Q: The target is a carboxypeptidase Y inhibitor from Kluyveromyces: MFASINSAKAIQESLVSHGVVSKVLPSFSSDGSGSLIIQYQSKHPVALGNTLSISNTQEKPELKLLSADADNAKIDTSALYTLCMTDPDAPSSSDNKWSEYCHYLETNLKLSPSAESPMALDLSSSSGDVLVPYMGPAPPKGTGPHRYVWILAQQSPDKAPGEIKDRPNWGFGKPGAGFQHYAEQFNLTPVAVNFFYAENK

The starting binder is an 82-residue miniprotein: MEKEELEKLKEELTEEVNELMEKRGLYKAEIFAYFMYGIYQLHKSKIIDDEESEELYEFVTEKIDEVEKKVKERKKKAKKKQ

Computed backbone of the complex, before any changes:
């Protein structure tokens, strides 16, 4: 039914057009990245900027990294990883006072093969250190849609990622600070990204 | 898209899930990614709207799970007979 689809192109096009690259991950390229497969309640997928309901996204989703082709063969399974979810639109897309808002942060995660597919790596095993527990989308009423960005990043062997003091601004105390600032501090390299919108009308 | 066209698309998606999983033996994650990117492109091209896109994502997810369950049950029964 569908022609052969270049996943790297689809990922990059969506991240750029929805402002995710410019706002959250300014140097990210999807070339050689994996597909971050995310399903809430086992039936509500995250799909490169779709809208999901607040009520269906309150529990941590199932997450997998798909390595279906040679480009995914560059994923280093001996490395440790940081997994997070961040909201760059807190309290709204036009006011970054609380942005980025950290909704999840797990570090020292070891990727393991999924029992469901030899081409997939399970990210839901909780093998890492959960520094910020999962908080589902909670956009303030009437603030418009918020982006909720899931990021998997490879850790450097030279520098263990540290705790953050607070969810708003990832604890940096500076409006707009978030994942990029944390990644620069701890030498993280993003390898897969996906995102969705949620809104409290 | 009209309702009749959407239902025909769902039938075509169902046939392809069965083909990819039951006959060709592809794994759930690969099949899901194939459909996720396909539905994304239909939406980006404005062939389907926001509501239709969400409906199709949920439909395909459920269909993949249904077919996977059937495949697992067949393997379980075949293993018992050996």
């Amino acid at each position: 039914m569908f022609a052969s689809i270049n996943s790297a192109k689809a990922i990059q096009e969506s991240l750029v057009s929805h402002g995710v690259v410019s706002k959250v991950l300014p140097s990210f390229s999807s070339d050689g990245s994996g597909s971050l497969i995310i399903q809430y309640q086992s039936k509500h997928p995250v799909a490169l900027g779709n809208t999901l309901s607040i009520s269906n996204t309150q529990e941590k989703p199932e997450l997998k990294l798909l390595s279906a082709d040679a480009d995914n063969a560059k994923i280093d399974t001996s490395a440790l990883y940081t997994l997070c979810m961040t909201d760059p639109d807190a309290p709204s897309s036009s006011d970054n006072k609380w942005s980025e808002y950290c909704h999840y942060l797990e570090t020292n995660l070891k990727l393991s093969p999924s029992a469901e597919s030899p081409m997939a790596l399970d990210l839901s095993s909780s093998s890492g250190d959960v520094l910020v527990p999962y908080m589902g989308p909670a956009p303030p009423k009437g603030t418009g849609p918020h982006r909720y960005v899931w990021i998997l990043a490879q850790q450097s062997p030279d520098k263990a990622p540290g705790e953050i003091k607070d969810r708003p601004n990832w604890g940096f105390g500076k409006p707009g600070a978030g994942f990029q600032h944390y990644a620069e501090q701890f030498n993280l390299t993003p390898v897969a990204v996906n995102f969705f919108y949620a809104e409290n009308k | 898209m009209e309702k009749e066209e959407l239902e025909k698309l769902k039938e075509e998606l169902t046939e392809e899930v069965n083909e990819l999983m039951e006959k060709r033996g592809l794994y759930k994650a690969e099949i899901f990614a194939y459909f996720m990117y396909g539905i994304y492109q239909l939406h980006k091209s404005k062939i389907i709207d926001d509501e239709e896109s969400e409906e199709l994502y949920e439909f395909v997810t459920e269909k993949i799970d249904e077919v996977e369950k059937k495949v697992k049950e067949r393997k379980k029964k075949a293993k018992k007979k050996q």

Where do they meet?

A: The binder's first helix lies against target Met1 and Phe2. Its second covers a largely hydrophobic surface including target Ile5, Ile11, Ile37 and Leu48, and its third reaches the target strand from Lys43 to Pro45. All structures and binding effects here are computed predictions and may be mistaken.

Q: Binder Phe35 rests against target Phe2. What does Phe35Arg do?

A: It is predicted to destabilize the complex severely, leaving no reliable binding arrangement. A charged side chain probably makes a poor cover for the target's aromatic ring.

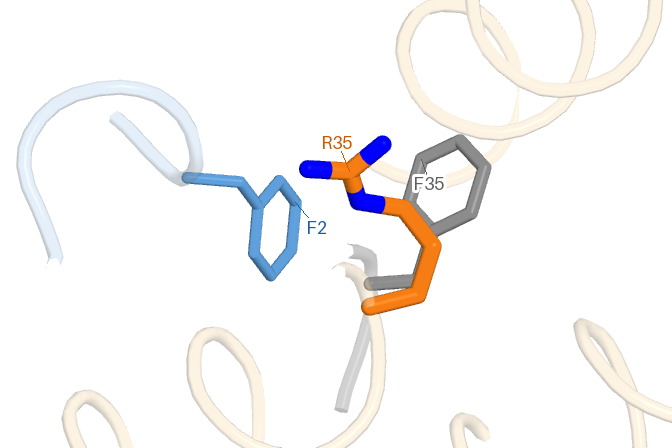
Phe35Arg beside target Phe2, with the old side chain gray, the new one orange and target residues blue. Here and below, any dashes link polar atoms that lie close in one sampled model; the description keeps to bonds found in a majority of the models.

Q: What about Glu16Lys + Glu30Asp + Tyr57Glu? Binder Glu16 hydrogen-bonds to target Met1's backbone, Glu30 touches target Leu66 and hydrogen-bonds to Ser117, and Tyr57 lies on target Pro45 and Ala47.

A: Predicted binding weakens drastically, and the binder's placement becomes uncertain. Charge reversal, shortened reach or charge on a nonpolar patch could each be responsible.

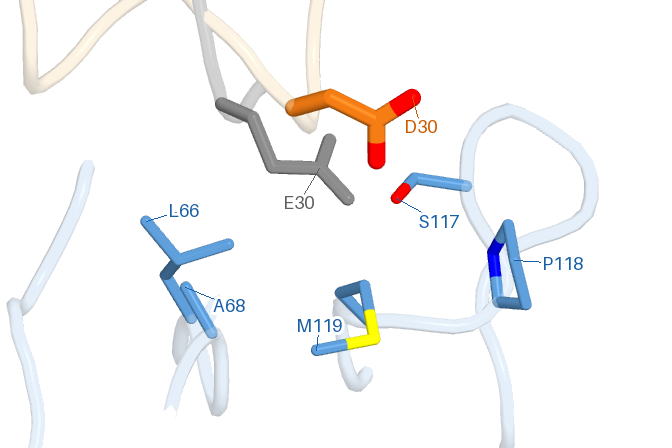
Glu30Asp overlaid on the incumbent's pose, near target Leu66, Ser117 and Met119.

Q: And Glu16Ala alone, at the contact with target Met1?

A: This is predicted to be highly damaging, with no dependable docking. Alanine cannot accept the backbone hydrogen bond, which may anchor the target's N-terminus.

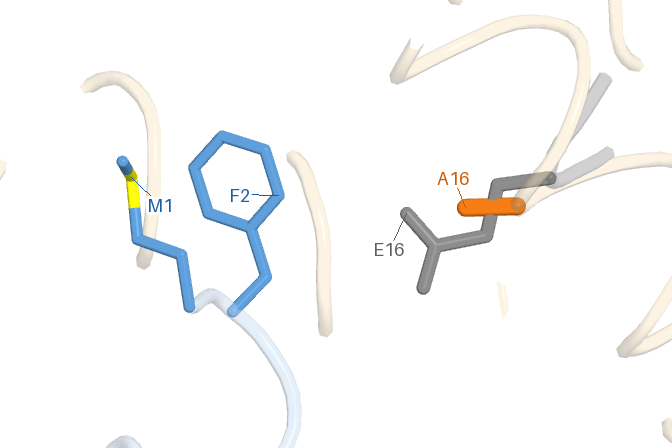
Glu16Ala near target Met1 and Phe2.

Q: How does Glu30Leu fare, where the glutamate meets target Leu66 and Ser117?

A: The mutant is predicted to destabilize the complex greatly, and its position is unresolved. Leucine might suit target Leu66 but cannot hydrogen-bond to the serine.

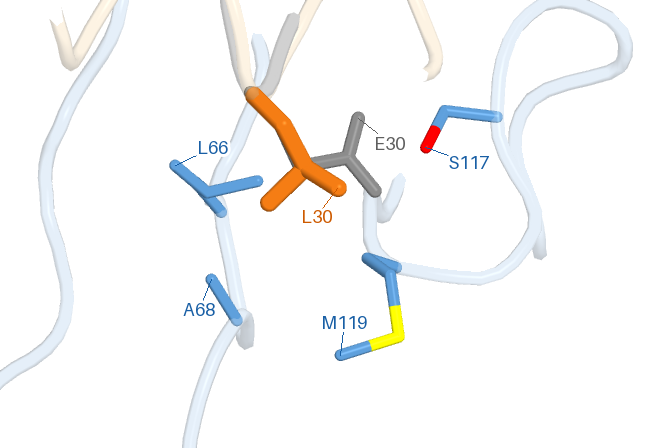
Glu30Leu overlaid on the incumbent's pose, near target Leu66 and Ser117.

Q: Consider Lys28Gly + Tyr34Glu + Gly38Ala. Binder Tyr34 contacts target Phe2 and hydrogen-bonds to the backbone of Met1 and Phe2. Binder Lys28 grazes target Glu116, and Gly38 grazes target Phe2 and Ile5.

A: Binding is predicted to weaken sharply. Ala38 gains contact with target Phe2, but Gly28 has no lasting partner and Glu34 only brushes target Ser4 and Ile5. Losing the tyrosine is a plausible cause, though it is not isolated.

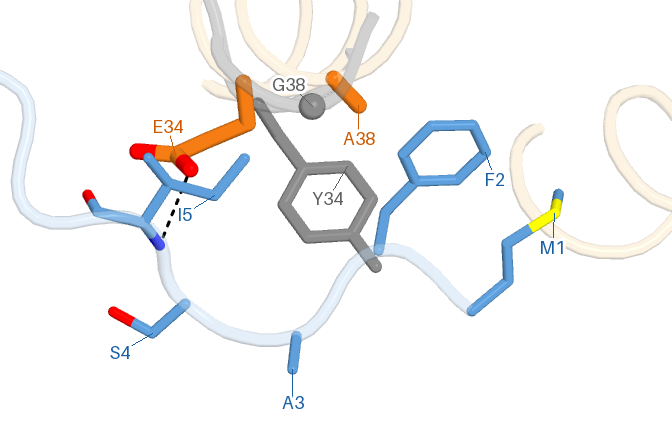
Tyr34Glu and Gly38Ala beside target Met1 through Ile5.

Q: What of Glu30Gln, again facing target Leu66 and Ser117?

A: It is predicted to be very damaging, with no trustworthy placement. Glutamine keeps the length and can hydrogen-bond, so the charge may matter. Alongside the leucine and aspartate mutants, this suggests a specific need for glutamate.

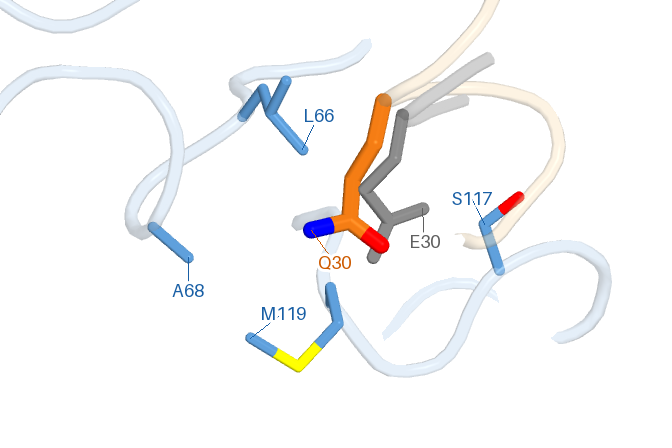
Glu30Gln near target Leu66, Ser117 and Met119.

Q: Binder Glu54 skims target Asn50, Thr51 and Leu52. What follows from Glu54Thr?

A: The change is predicted to strengthen binding, and this mutant becomes the incumbent. Thr54 only brushes target Thr51, so the contacts do not explain the gain.

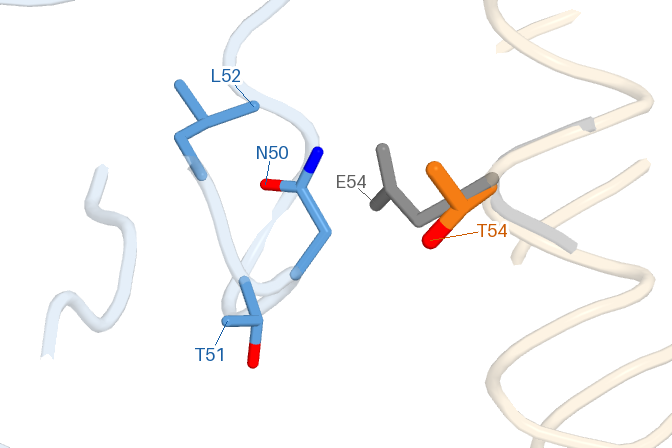
Glu54Thr near target Asn50, Thr51 and Leu52.

Q: Next is Leu9Phe + Tyr40Ser + Glu58Leu. Binder Leu9 touches target Met1, Tyr40 covers target Ala10, Ser14 and Leu48, and Glu58 hydrogen-bonds to target His44.

A: Together they are predicted to destabilize the complex. Phe9 still meets target Met1, and Leu58 leans on target Lys43 and His44 without the hydrogen bond. Ser40 scarcely reaches target Ala47 and Leu48. Lost aromatic coverage and the lost bond may both contribute.

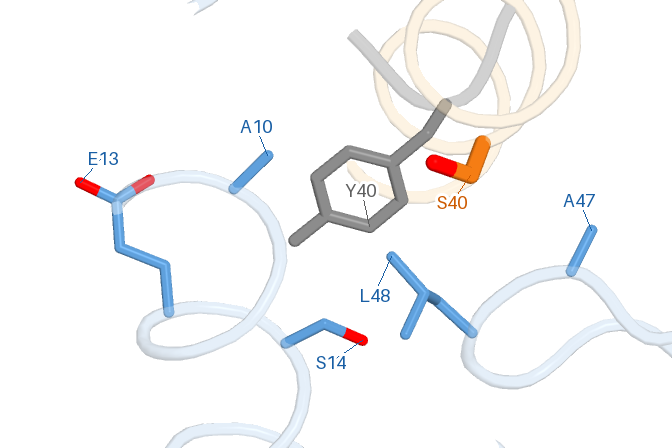
Tyr40Ser near target Ala10, Ser14, Ala47 and Leu48.

Q: Binder Tyr37 nestles among target Ile5, Ser7, Ile11 and Leu48 and hydrogen-bonds to Ser35. What about Tyr37Ile?

A: Weaker binding is predicted. Isoleucine contacts only target Ile5 and Ala10, apparently too short to fill the space and lacking a hydroxyl for target Ser35.

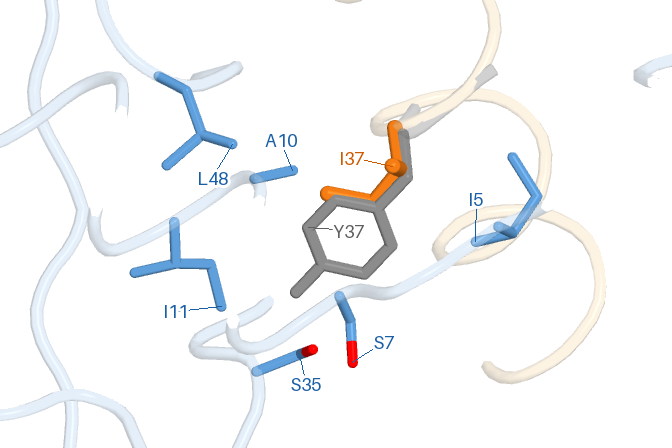
Tyr37Ile among target Ile5, Ala10, Ile11, Ser35 and Leu48.

Q: And Tyr57Phe, where the tyrosine lies on target Pro45 and Ala47?

A: That is predicted to weaken binding greatly. Phenylalanine touches the same residues, so the contacts leave the loss unexplained.

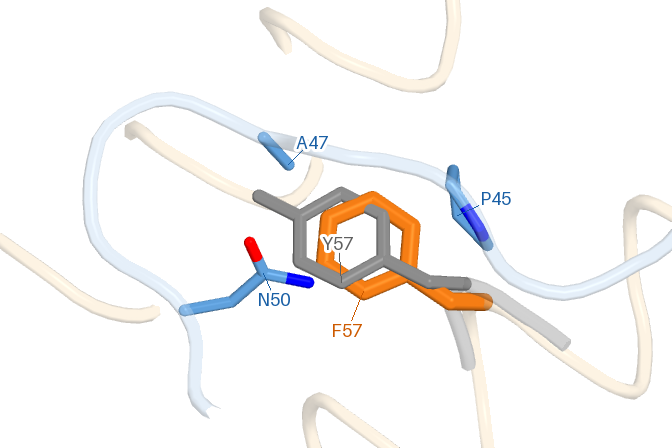
Tyr57Phe near target Pro45, Ala47 and Asn50.

Q: Take Glu16Tyr + Tyr34Met + Gln41Met. Binder Glu16 and Tyr34 hydrogen-bond to the backbone of target Met1 and Phe2 respectively, while Gln41 grazes target Ala10 and Glu13.

A: The combination is predicted to be severely damaging, and no convincing pose emerges. Disrupting the hold on the target's N-terminus would fit the earlier mutants, but no single change can be blamed.

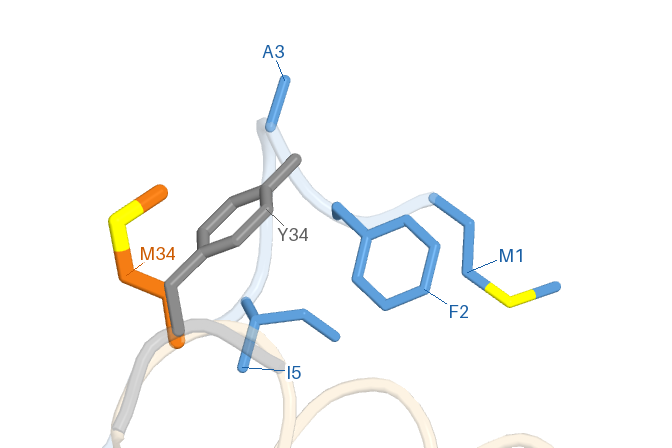
Tyr34Met near target Met1, Phe2 and Ile5.

Q: What does Tyr57Leu do at the contact with target Pro45 and Ala47?

A: It is predicted to stabilize the complex and joins Thr54 in the incumbent. Leucine sits against target Ala47 and Asn50. Its branched shape may fit better than a ring, and given the phenylalanine result, hydroxyl removal alone is an unlikely explanation.

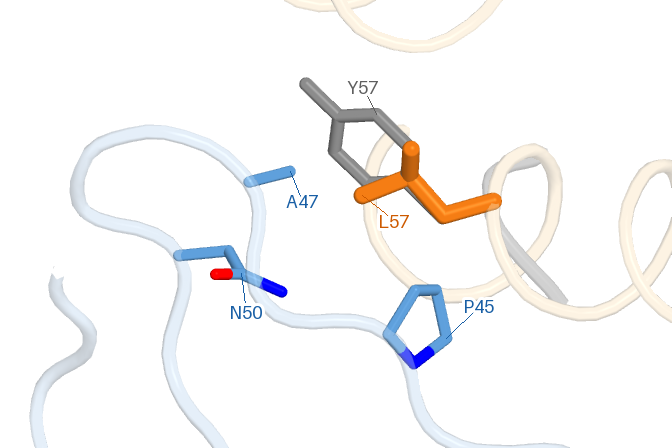
Tyr57Leu near target Pro45, Ala47 and Asn50.

Q: Binder His43 has no persistent target contact. How does His43Asn do?

A: It is predicted to be tolerated, with no clear gain, so the incumbent stays. Asparagine also sits clear of the target. Elsewhere, a salt bridge between binder Lys28 and target Glu116 disappears at little apparent cost.

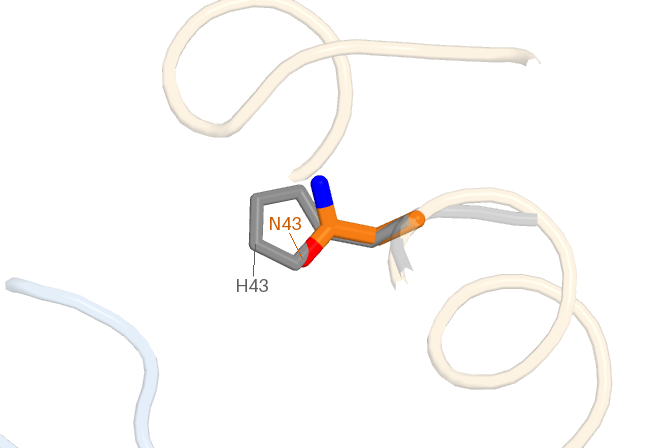
His43Asn, with no target residue close enough to show.

Q: What about Ala29Leu + Phe35Val + Lys44Glu? Binder Ala29's backbone hydrogen-bonds to target Ser117, Phe35 rests on target Phe2, and Lys44 now just brushes target Glu13.

A: The mutant is predicted to weaken binding. Leu29 reaches target Ile37, Lys64 and Leu66, but Val35 hardly meets target Phe2, and Glu44 only skims target Ser17 and His18. Reduced aromatic contact may outweigh the added packing, though the effects cannot be separated.

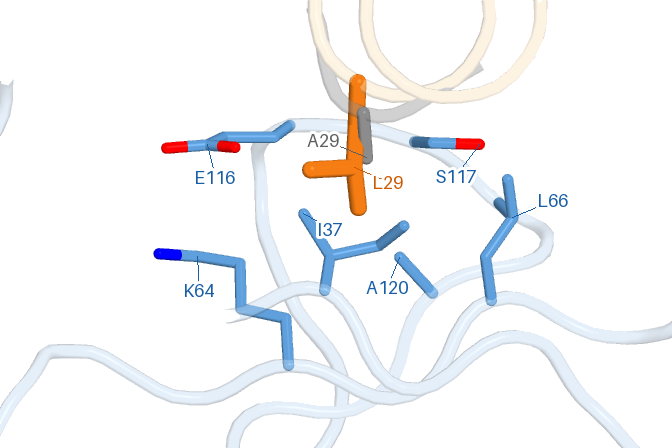
Ala29Leu near target Ile37, Lys64, Leu66 and Ser117.

Q: Now Tyr37Ile + Thr54Asn + Thr61Phe. Binder Tyr37 fills the space by target Ile11 and Ser35, Thr54 grazes target Thr51, and Thr61 touches target Lys43.

A: Predicted binding is about unchanged, and the incumbent stands. Ile37 touches only target Ser7 and Ile11. Asn54 hydrogen-bonds to target Asn50 and the Thr51 backbone, while Phe61 lies on target Gln39 and Pro45. Since Tyr37Ile alone was unfavorable, the other changes may be compensating.

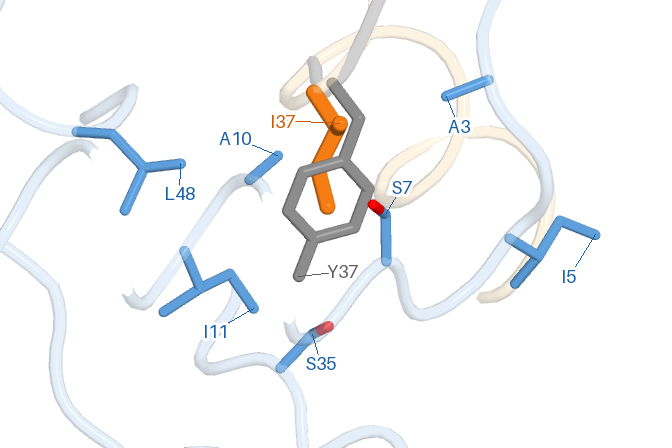
Tyr37Ile among target Ser7, Ile11, Ser35 and Leu48.

Q: And Phe32Ser + Thr54Asn + Thr61Phe? Binder Phe32 contacts target Ile37 and Pro45, with Thr54 by target Thr51 and Thr61 on target Lys43.

A: This set is predicted to be advantageous, and all three changes enter the incumbent. Asn54 and Phe61 make the same contacts as in the previous mutant, now with Tyr37 retained. Ser32 still touches target Ile37, and binder Lys28 gains a backbone hydrogen bond with target Glu116. The small serine may leave room for Phe61 on target Pro45, but no change's contribution is isolated.

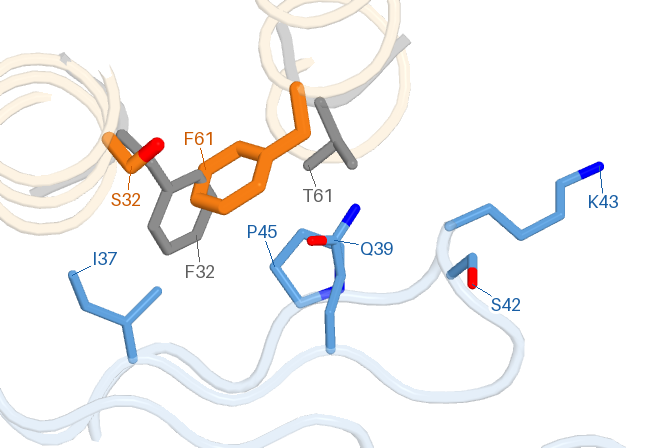
Thr61Phe and Phe32Ser near target Ile37, Gln39, Lys43 and Pro45.

Q: Binder Glu58 touches and hydrogen-bonds to target His44. What happens with Glu58His?

A: The complex is predicted to be strongly destabilized. Histidine keeps a hydrogen bond to target His44 and also touches Lys43, but binder Asp50 loses its bonds to target Thr51, and Ser32 leaves target Ile37. The ring may shift the third helix, or this potentially positive patch may prefer an acid.

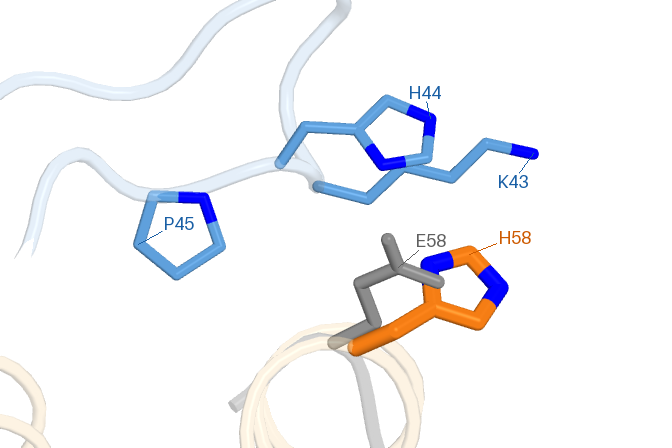
Glu58His beside target Lys43, His44 and Pro45.

Q: How about Glu16Tyr + Tyr34Trp + Phe61Trp? Binder Glu16 bonds to target Met1's backbone, Tyr34 bonds to target Phe2's backbone and touches Ile5, and Phe61 covers target Gln39 and Pro45.

A: A large weakening of binding is predicted. Trp61 keeps its partners and adds a hydrogen bond to target Gln39, but Tyr16 has no stable contact and Trp34 only grazes target Phe2 and Ile5. The loosened grip on the target's N-terminus probably dominates.

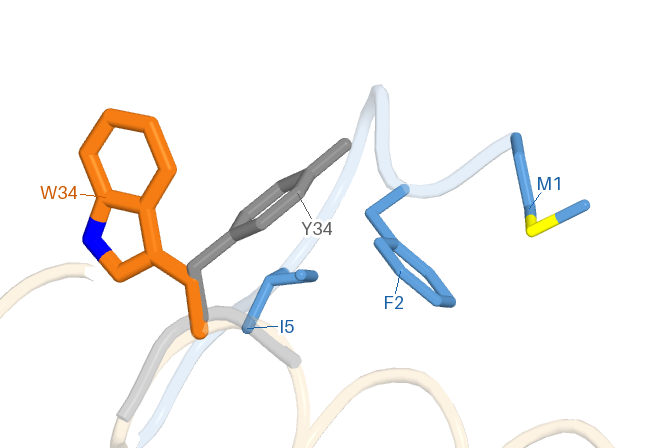
Tyr34Trp near target Met1, Phe2 and Ile5.

Q: Which design comes out best overall?

A: The one carrying Phe32Ser + Glu54Asn + Tyr57Leu + Thr61Phe, predicted to bind far better than the start, with a confidently modelled interface: MEKEELEKLKEELTEEVNELMEKRGLYKAEISAYFMYGIYQLHKSKIIDDEESNELLEFVFEKIDEVEKKVKERKKKAKKKQ

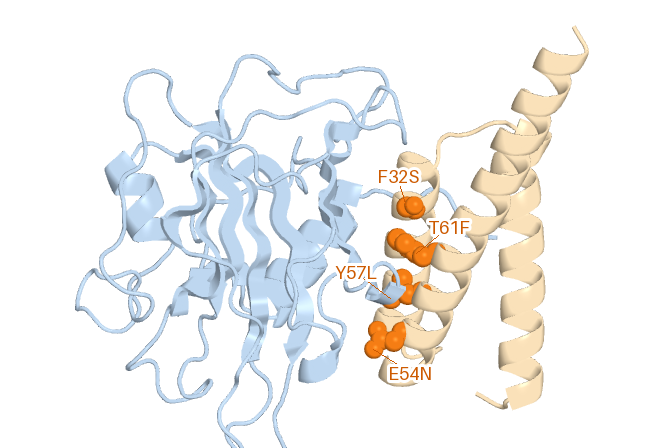
The final complex, with the target pale blue, the binder pale orange and side chains that differ from the start as orange spheres.

Q: What does this target want from a binder?

A: The predictions favor a firm hold on target Met1 and Phe2, with binder Glu16 and Tyr34 hydrogen-bonding to their backbone and Phe35 supplying aromatic contact. They favor Glu30 facing target Ser117, and Tyr37 filling the hydrophobic space while bonding to target Ser35. Binder Tyr40 also looks worth keeping, though, like Tyr34, it is only changed in combination.

The gains lie mainly along the binder's third helix, where the predictions favor leucine at 57 and, as a set, polar Asn54, aromatic Phe61 and a small Ser32 on the neighboring helix. Binder Glu58 is best kept opposite target His44. They disfavor positive charge at binder position 35, shrinking Tyr37, phenylalanine at 57, and replacing the glutamates at 16, 30 or 58, even with something as similar as glutamine at 30.